A binder for this site on uS7c, a small ribosomal subunit protein from Euglena gracilis, faces a mixed chemical problem. A target helix displays aromatic, aliphatic and polar side chains beside acidic and basic ones, so a partner must cover the greasy surface while leaving each charge access to water or an opposite charge.

The target sequence is: SRRRRAKKRIISQDPIYNSTLASKVINKILLNGKKTLAQYIFYETMKNIQEIYKKDPLDILRKAIKNASPQMETRKRRIGGTIYQVPVEVKEDRGTSLALKFIIEKARERKGRGISTKLKNEIIDASNNTGEAVKKKEEIHKTAEANKAFSNMKF

The starting design, a 67-residue minibinder, is: NEILIRIEERLKDMFERTQEMMVRVKKRMARASGRERRRLSRIYRILERIAEILLSLYLMNLRLRAQ

Predicted structure:
């Protein structure tokens, strides 16, 4: 019998949109090593968005990521035995990673139908500056603002 | 195109059914041992290859629909 062939890997760009962003999203969807399922979920989601907006669904996705990307967050810092939440600026790459994390996690938490529909709905909401991922970003900003006094604490 | 839409729907159905079969096989593997587990593992790998082929066809069909 024939030996099983090694599985071909396609990571740098996706075959439909030729975009590294698509690859990043697919990797964030990835669960239990099921890359084929993650790819299906992503492409089905993009098709559903395209059918609604009749334009490049990556533009909708980029807007969703922008709206869900925190610009500030807090970091725990121990100073003199006390733990403070110190506000820090979020770099663009980390902000994008957090936005994708929020969008995918909040989509999974939605009730109802298949994950492709839930992900579509969360991305559309985020692109309109609403939904649970944007709410999470707003909560992070609220926490950073509440703790801004610690930004300049003398230690 | 109506033909491409019908093909898309069939490919989605086949892919999703393949995923369901993979779940069922994986559950049986968890309870199996020895020869039965090895047999189920081979079936699972075949289903994985089928899923990859179906995804490739689905993506090709999406590209054709975009024209």
């Amino acid at each position: 019998s024939r030996r099983r062939r090694a599985k071909k890997r396609i990571i740098s760009q996706d075959p439909i949109y030729n975009s590294t962003l698509a690859s990043k999203v697919i990797n964030k969807i990835l669960l239990n090593g099921k890359k084929t399922l993650a790819q299906y979920i992503f492409y089905e989601t993009m098709k559903n968005i395209q059918e609604i907006y009749k334009k490049d669904p990556l533009d909708i996705l980029r807007k969703a990521i922008k709206n869900a990307s925190p610009q500030m967050e807090t970091r725990k810092r121990r100073i003199g035995g006390t733990i403070y939440q110190v506000p820090v600026e979020v770099k663009e790459d980390r902000g994008t990673s957090l936005a994708l994390k929020f969008i995918i996690e909040k989509a999974r938490e939605r009730k109802g139908r298949g994950i492709s529909t839930k992900l579509k709905n969360e991305i559309i909401d985020a692109s309109n500056n609403t939904g649970e991922a944007v709410k999470k970003k707003e909560e992070i900003h609220k926490t950073a603002e509440a703790n801004k006094a610690f930004s300049n604490m003398k230690f | 195109n109506e033909i491409l839409i019908r093909i898309e729907e069939r490919l989605k159905d086949m892919f999703e059914r393949t995923q369901e079969m993979m779940v069922r096989v994986k559950k049986r593997m968890a309870r199996a041992s020895g020869r039965e587990r090895r047999r189920l593992s081979r079936i699972y790998r075949i289903l994985e290859r089928i899923a990859e082929i179906l995804l490739s066809l689905y993506l090709m069909n999406l590209r054709l629909r975009a024209q």

All structures and binding changes described here come from computation, not from experiment.

On the binder's first helix, Phe15 lies against target Thr36, Leu37 and Tyr40, while Glu8 and Lys12 form salt bridges with target Lys47 and Glu44, respectively. The second helix contributes Leu55, Tyr58, Leu59 and Leu62, among others. Each design is made from, and compared with, the best so far, called the incumbent. Substitutions are always in the binder.

What does Glu8Met/Arg17Ile/Arg49Ile do to the starting design?

Prediction: Predicted binding is greatly reduced, and no reliable complex emerges. Methionine cannot keep the salt bridge from Glu8 to target Lys47. Neither arginine has a steady target contact, but exchanging them for isoleucine may disturb the binder's helices, so the cause remains open.

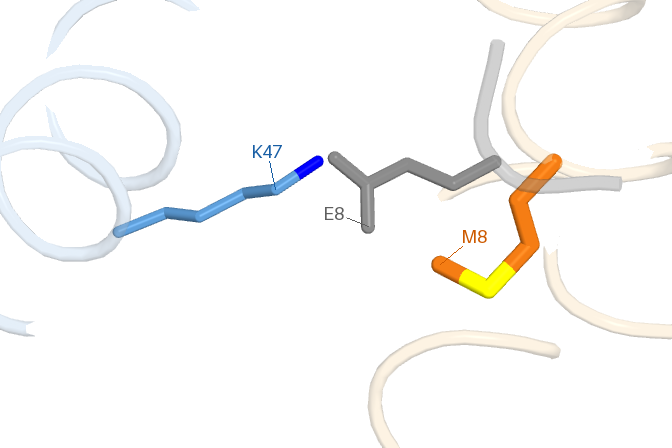
Glu8Met near target Lys47, with the old side chain gray, the new one orange and target residues blue. Throughout, dashed lines are the polar contacts of just the one model drawn; a bond that most other predictions lack is treated as absent in the text.

How does Glu48Trp/Tyr58Leu, on the second helix, fare?

Prediction: It scores far below the incumbent, with its placement uncertain. Tyr58 rests against target Tyr40 and hydrogen-bonds to target Glu44, and leucine has neither its ring nor its hydroxyl. Since Glu48 makes no lasting target contact, the lost tyrosine is the likelier cause.

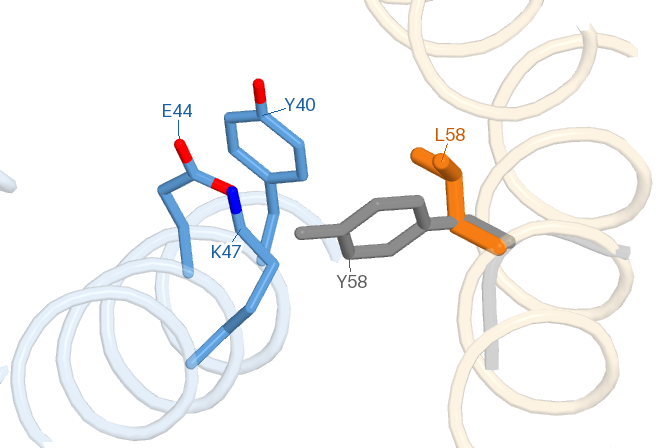
Tyr58Leu laid onto the earlier pose, with target Tyr40, Glu44 and Lys47.

What follows from Phe15Tyr/Ala51Asn, one substitution on each helix?

Prediction: A large predicted loss follows, with no well-defined binding mode. Tyrosine adds a hydroxyl where Phe15 meets target Thr36, Leu37 and Tyr40, and asparagine enlarges a residue that only grazes target Thr36. Either could crowd the interface or bury an unpartnered polar group.

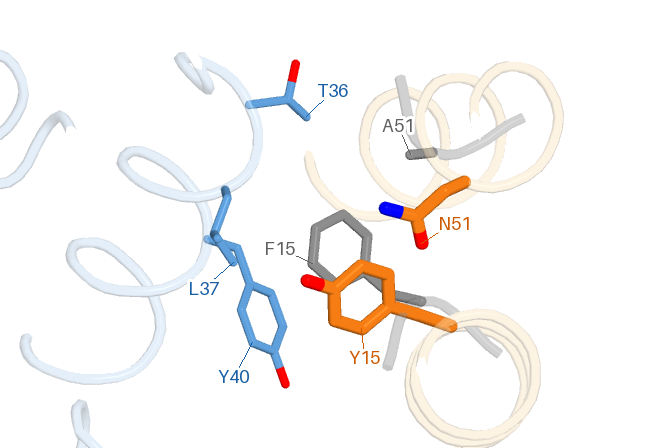
Phe15Tyr/Ala51Asn beside target Thr36, Leu37 and Tyr40.

Where does Glu8Asp/Lys12Arg/Glu52Gln rank?

Prediction: It scores above the starting design and becomes the incumbent. The shorter Asp8 keeps the salt bridge to target Lys47 without Glu8's closeness to the target's acidic Glu44 and Glu51. Arg12, like the lysine, touches target Tyr40 and pairs with target Glu44. Neutral Gln52 settles against target Thr36, which the glutamate only brushes. Less repulsion and closer packing may both help, but the substitutions carry forward together with their shares unknown.

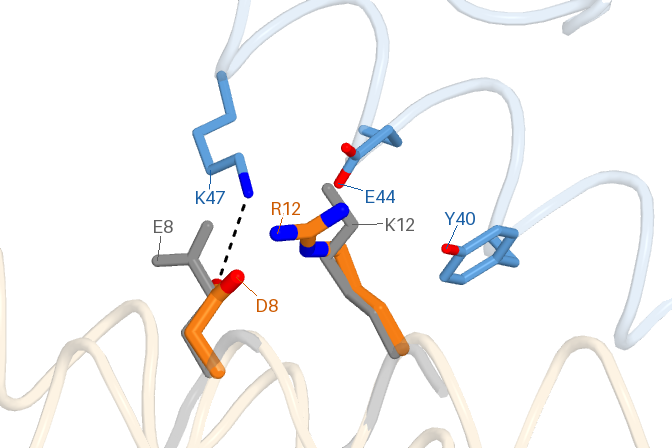
Glu8Asp/Lys12Arg with target Tyr40, Glu44 and Lys47.

What is expected of Arg12Leu/Leu55Phe/Leu62Pro?

Prediction: This is expected to be a much weaker binder, and it cannot be placed reliably. Leu12 gives up the salt bridge to target Glu44, and Phe55 adds bulk beside target Thr36, Gln39 and Tyr40. Pro62 replaces a leucine touching target Ile16 and Lys47 and, lacking a backbone amide hydrogen, may break the second helix. None of these effects is isolated.

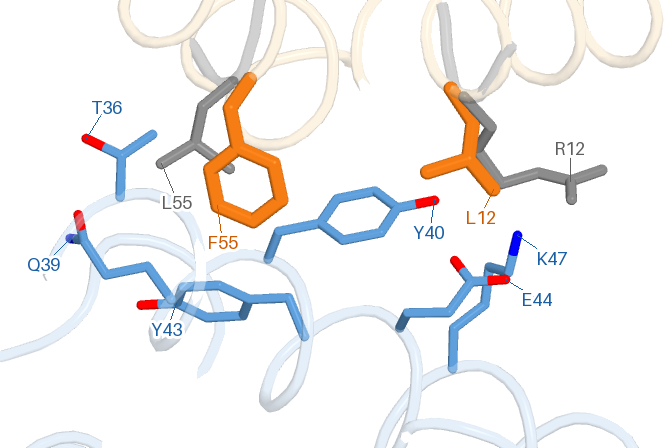
Arg12Leu/Leu55Phe laid onto the earlier pose, with target Thr36, Gln39, Tyr40, Tyr43, Glu44 and Lys47.

How does Phe15Tyr/Tyr58Met/Arg65Gln compare with the incumbent?

Prediction: It scores far below, leaving the bound geometry unresolved. Gln65 removes a positive charge near target Lys47, which might ease repulsion. Any benefit seems outweighed by the extra hydroxyl at position 15, the loss of Tyr58's ring and hydrogen bond to target Glu44, or both.

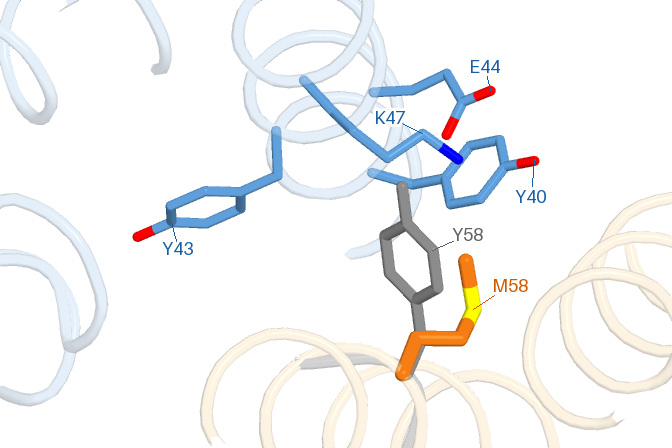
Tyr58Met laid onto the earlier pose, with target Tyr40, Tyr43, Glu44 and Lys47.

What happens with Asp8Glu/Phe15Met/Gln52Glu?

Prediction: Predicted binding is sharply reduced, without a trustworthy docked structure. Positions 8 and 52 return to their starting residues, which are compatible with a defined interface. Suspicion therefore falls on Met15, whose flexible chain may replace a flat ring poorly against target Leu37 and Tyr40.

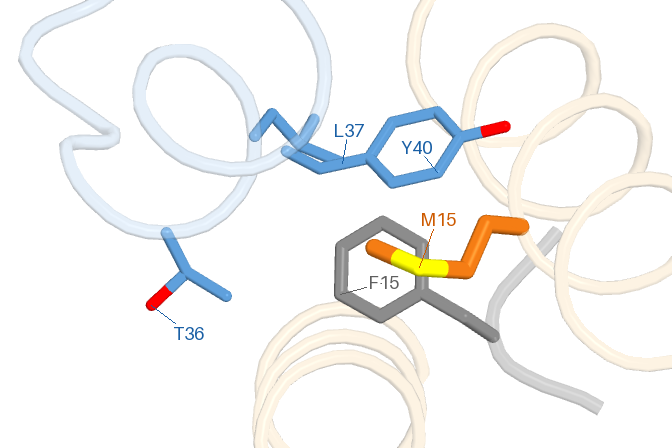
Phe15Met beside target Thr36, Leu37 and Tyr40.

What is the effect of Phe15Asn/Gln52Asp?

Prediction: The predicted loss is large, and the binder finds no convincing position. Asparagine puts a small polar amide where the phenyl ring covers target Leu37 and Tyr40, plausibly sacrificing hydrophobic burial. Asp52 may add to the cost by bringing charge back beside target Thr36.

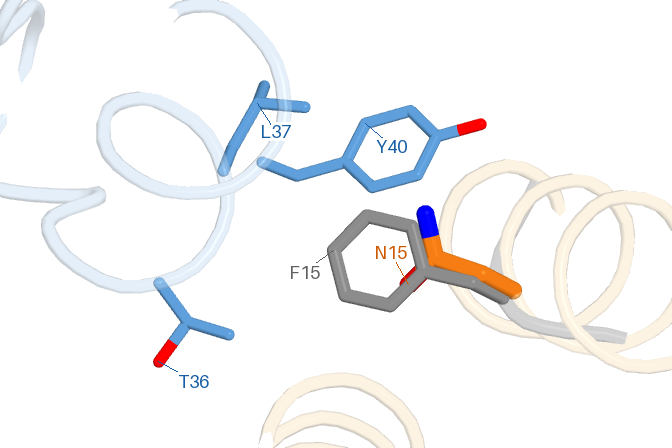
Phe15Asn laid onto the earlier pose, with target Thr36, Leu37 and Tyr40.

How does Phe15Leu fare alone?

Prediction: It scores far below the incumbent and yields no dependable complex. Here position 15 is isolated. Leucine is hydrophobic but smaller and branched, so the surface formed by target Thr36, Leu37 and Tyr40 appears to need the reach and flatness of the phenyl ring.

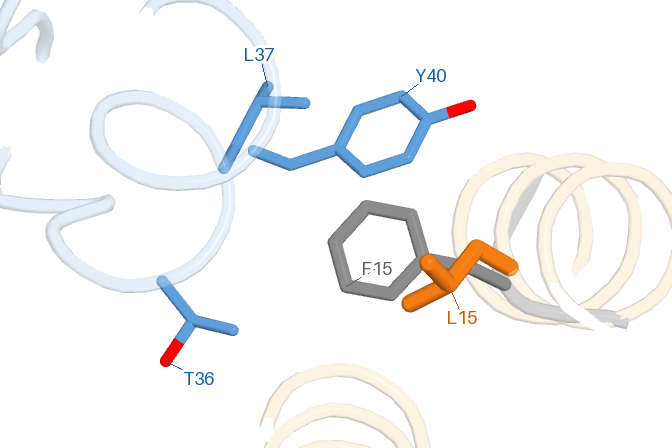
Phe15Leu laid onto the earlier pose, with target Thr36, Leu37 and Tyr40.

Where does Gln19Ile/Leu55Arg/Arg65Gly stand against the incumbent?

Prediction: It brings a large predicted loss and settles into no clear position. Arg55 puts a charge where leucine lies against target Thr36, Gln39 and Tyr40, a likely source of trouble. Ile19 also replaces the glutamine touching target Leu37, and Gly65 removes a like charge near target Lys47 but may fray the second helix, so the cause cannot be assigned to one substitution.

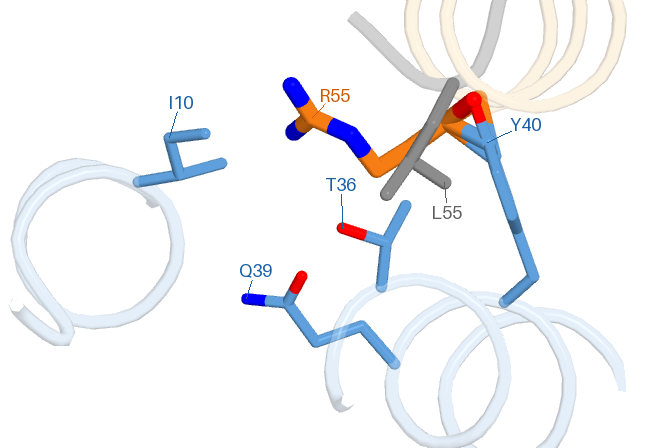
Leu55Arg with target Ile10, Thr36, Gln39 and Tyr40.

What does Leu59Arg do on the second helix?

Prediction: A much weaker binder is expected, with its orientation in doubt. Leu59 lies against target Tyr43. Arginine brings a long, strongly hydrated side chain to this nonpolar contact, and fitting its charge there is probably costly.

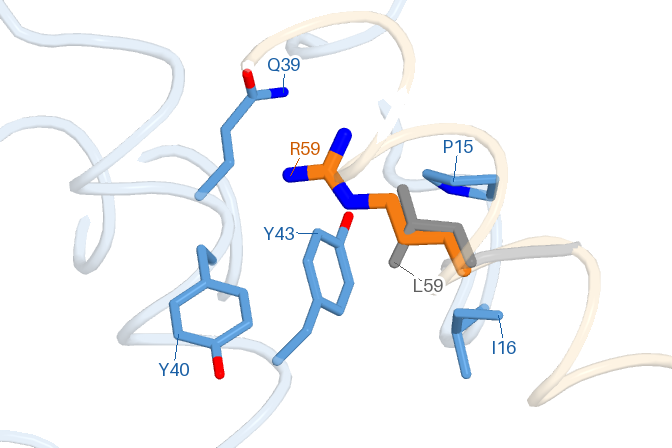
Leu59Arg laid onto the earlier pose, with target Pro15, Ile16, Gln39, Tyr40 and Tyr43.

What comes of Leu55Phe alone?

Prediction: Predicted binding is improved, and this design becomes the incumbent. Phe55 keeps the leucine's contacts with target Thr36, Gln39 and Tyr40 and also reaches target Tyr43, while binder Tyr58 gains packing against target Tyr43 and Glu44. The broader aromatic cluster apparently outweighs some costs: Arg12 loses its salt bridge, Gln52 leaves target Thr36, and Asp8 nears target Glu44. The earlier loss with Arg12Leu/Leu55Phe/Leu62Pro thus probably stems from the accompanying substitutions.

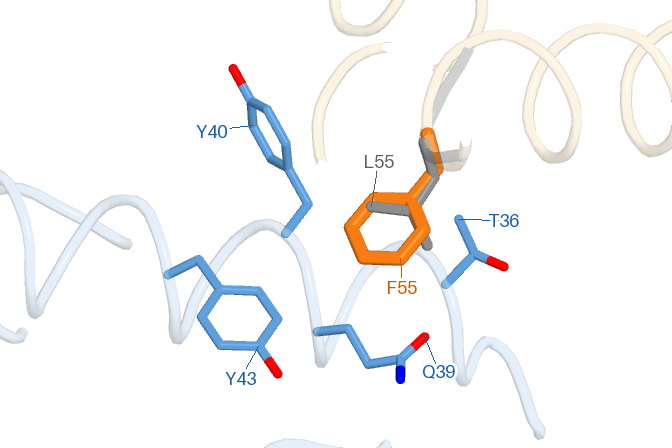
Leu55Phe with target Thr36, Gln39, Tyr40 and Tyr43, the old binder laid onto the new pose.

Where does Gln19Phe, on the first helix, rank?

Prediction: It scores far below the incumbent. Phe19 touches target Leu37 as the glutamine does, but the binder shifts and its Arg63 loses contact with target Pro15. The ring may be awkward to accommodate, though the contacts do not explain so large a drop.

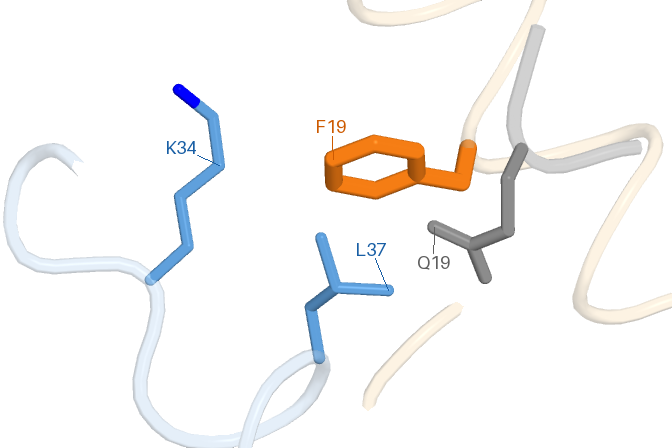
Gln19Phe near target Lys34 and Leu37.

What is expected of Tyr58Gly/Leu59Val/Gln67Val?

Prediction: Predicted binding is greatly reduced, and no clear arrangement is found. Glycine removes Tyr58's contacts with target Tyr40, Tyr43 and Glu44, hydrogen bond included, and tends to loosen helices. Valine shortens the side chain that reaches target Ile16 and Tyr43. Both seem likelier causes than the change at Gln67, a loop residue with no persistent target contact.

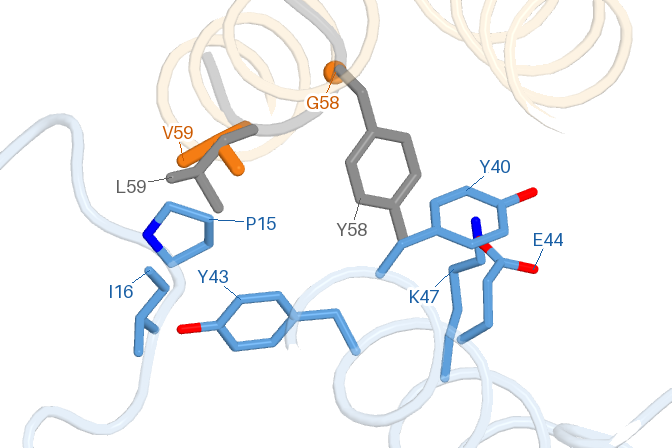
Tyr58Gly/Leu59Val laid onto the earlier pose, with target Pro15, Ile16, Tyr40, Tyr43, Glu44 and Lys47.

How does Leu59Asn/Ala66Ile compare?

Prediction: It is expected to be a weaker binder than the incumbent. Asn59 still touches target Ile16 but loses target Tyr43. Ile66 reaches target Ile16 and Tyr17, unlike the alanine, and Arg12 regains its salt bridge to target Glu44. These additions apparently fail to repay the loss of leucine's nonpolar packing.

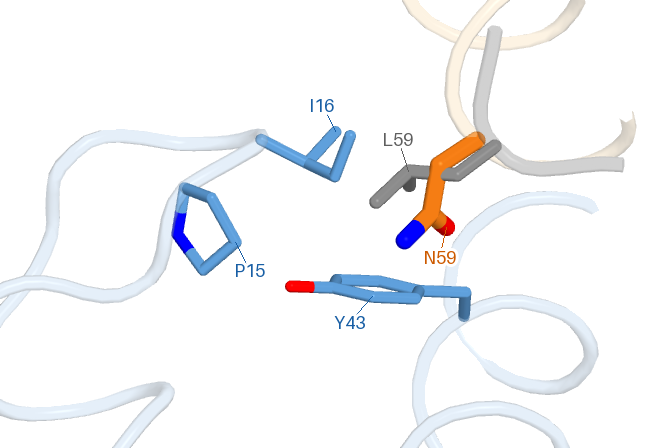
Leu59Asn with target Pro15, Ile16 and Tyr43.

What follows from Lys26Glu/Ala51Ser?

Prediction: The result is a predicted gain, and both substitutions enter the incumbent. Lys26, on the first helix, has no steady partner in the target, whereas Glu26 forms a salt bridge with Lys34 in a target loop. Ser51, like the alanine, only skims target Thr36, and binder Arg63 loses contact with target Pro15. The new charge pair is a plausible explanation, although it is not tested separately.

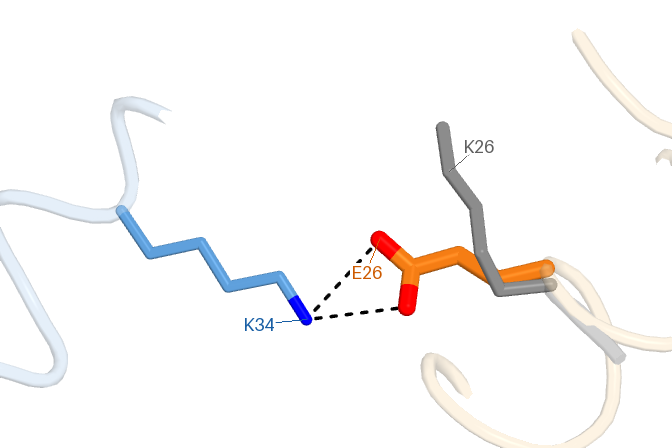
Lys26Glu with target Lys34.

What does Phe15Leu do to this incumbent?

Prediction: Predicted binding is again greatly reduced, with no credible placement. Even with Phe55 and Glu26 present, the binder seems to depend on the Phe15 ring against target Thr36, Leu37 and Tyr40.

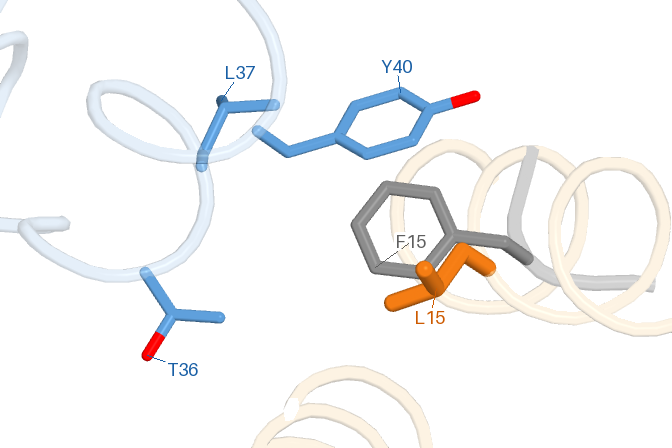
Phe15Leu beside target Thr36, Leu37 and Tyr40.

How does Phe15Leu/Ser56Ala/Leu62Met fare?

Prediction: It scores far below the incumbent, and the complex is poorly defined. Ser56 has no regular target contact, while Leu62 lies against target Tyr43. Phe15Leu alone produces a large predicted loss, so this design shows only that helix-friendly Ala56 and flexible Met62 do not rescue it.

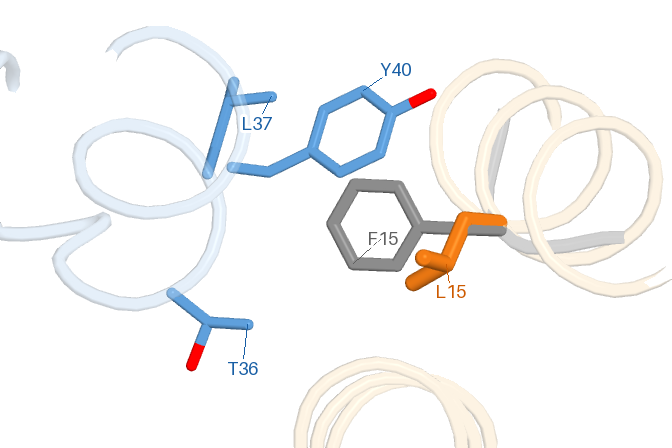
Phe15Leu laid onto the earlier pose, with target Thr36, Leu37 and Tyr40.

What does Gln19Phe do with Glu26 and Ser51 in place?

Prediction: A much weaker binder is expected here too. Phe19 keeps the contact with target Leu37 and adds one with target Lys34, so the contacts alone do not explain the loss. This position may suit a flexible polar amide better than a rigid ring.

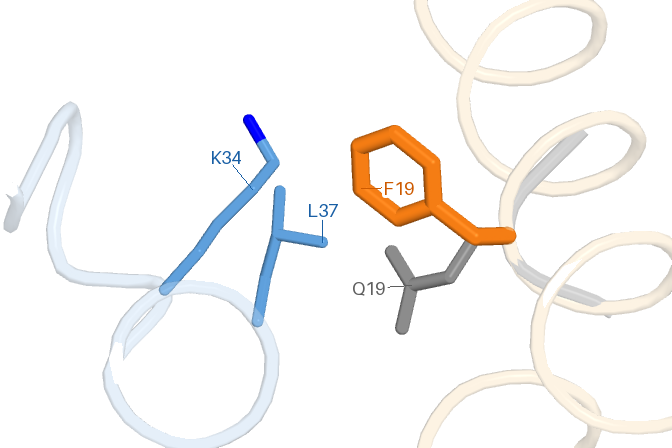
Gln19Phe near target Lys34 and Leu37.

The best design overall carries Glu8Asp/Lys12Arg/Lys26Glu/Ala51Ser/Glu52Gln/Leu55Phe. It scores far above the starting design, and its interface is predicted with confidence.

Its sequence is: NEILIRIDERLRDMFERTQEMMVRVEKRMARASGRERRRLSRIYRILERISQILFSLYLMNLRLRAQ

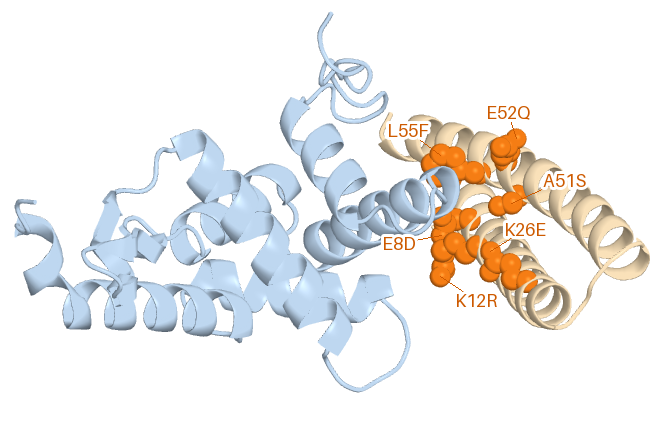
The whole final complex, with the target pale blue, the binder pale orange and side chains that differ from the start as orange spheres.

The predictions favor an aromatic core on the binder, covering the target helix from Thr36 to Glu44. Position 15 has the clearest preference: every design replacing its phenylalanine scores far lower, although only leucine is tested alone. At position 55, phenylalanine does better than leucine and extends the core to target Tyr43. Tyr58 appears useful for both its ring and its hydrogen bond to target Glu44, and position 59 favors nonpolar leucine against target Ile16 and Tyr43.

Around this core, the favored design is polar. Asp8 and Glu26 pair with target Lys47 and Lys34, Arg12 and Glu16 meet target Tyr40, and Gln19 lies beside target Leu37, though the evidence for the new charged residues comes from combined substitutions. The predictions argue against charged or small polar residues in the core, phenylalanine at position 19, and probably proline or glycine within the second helix.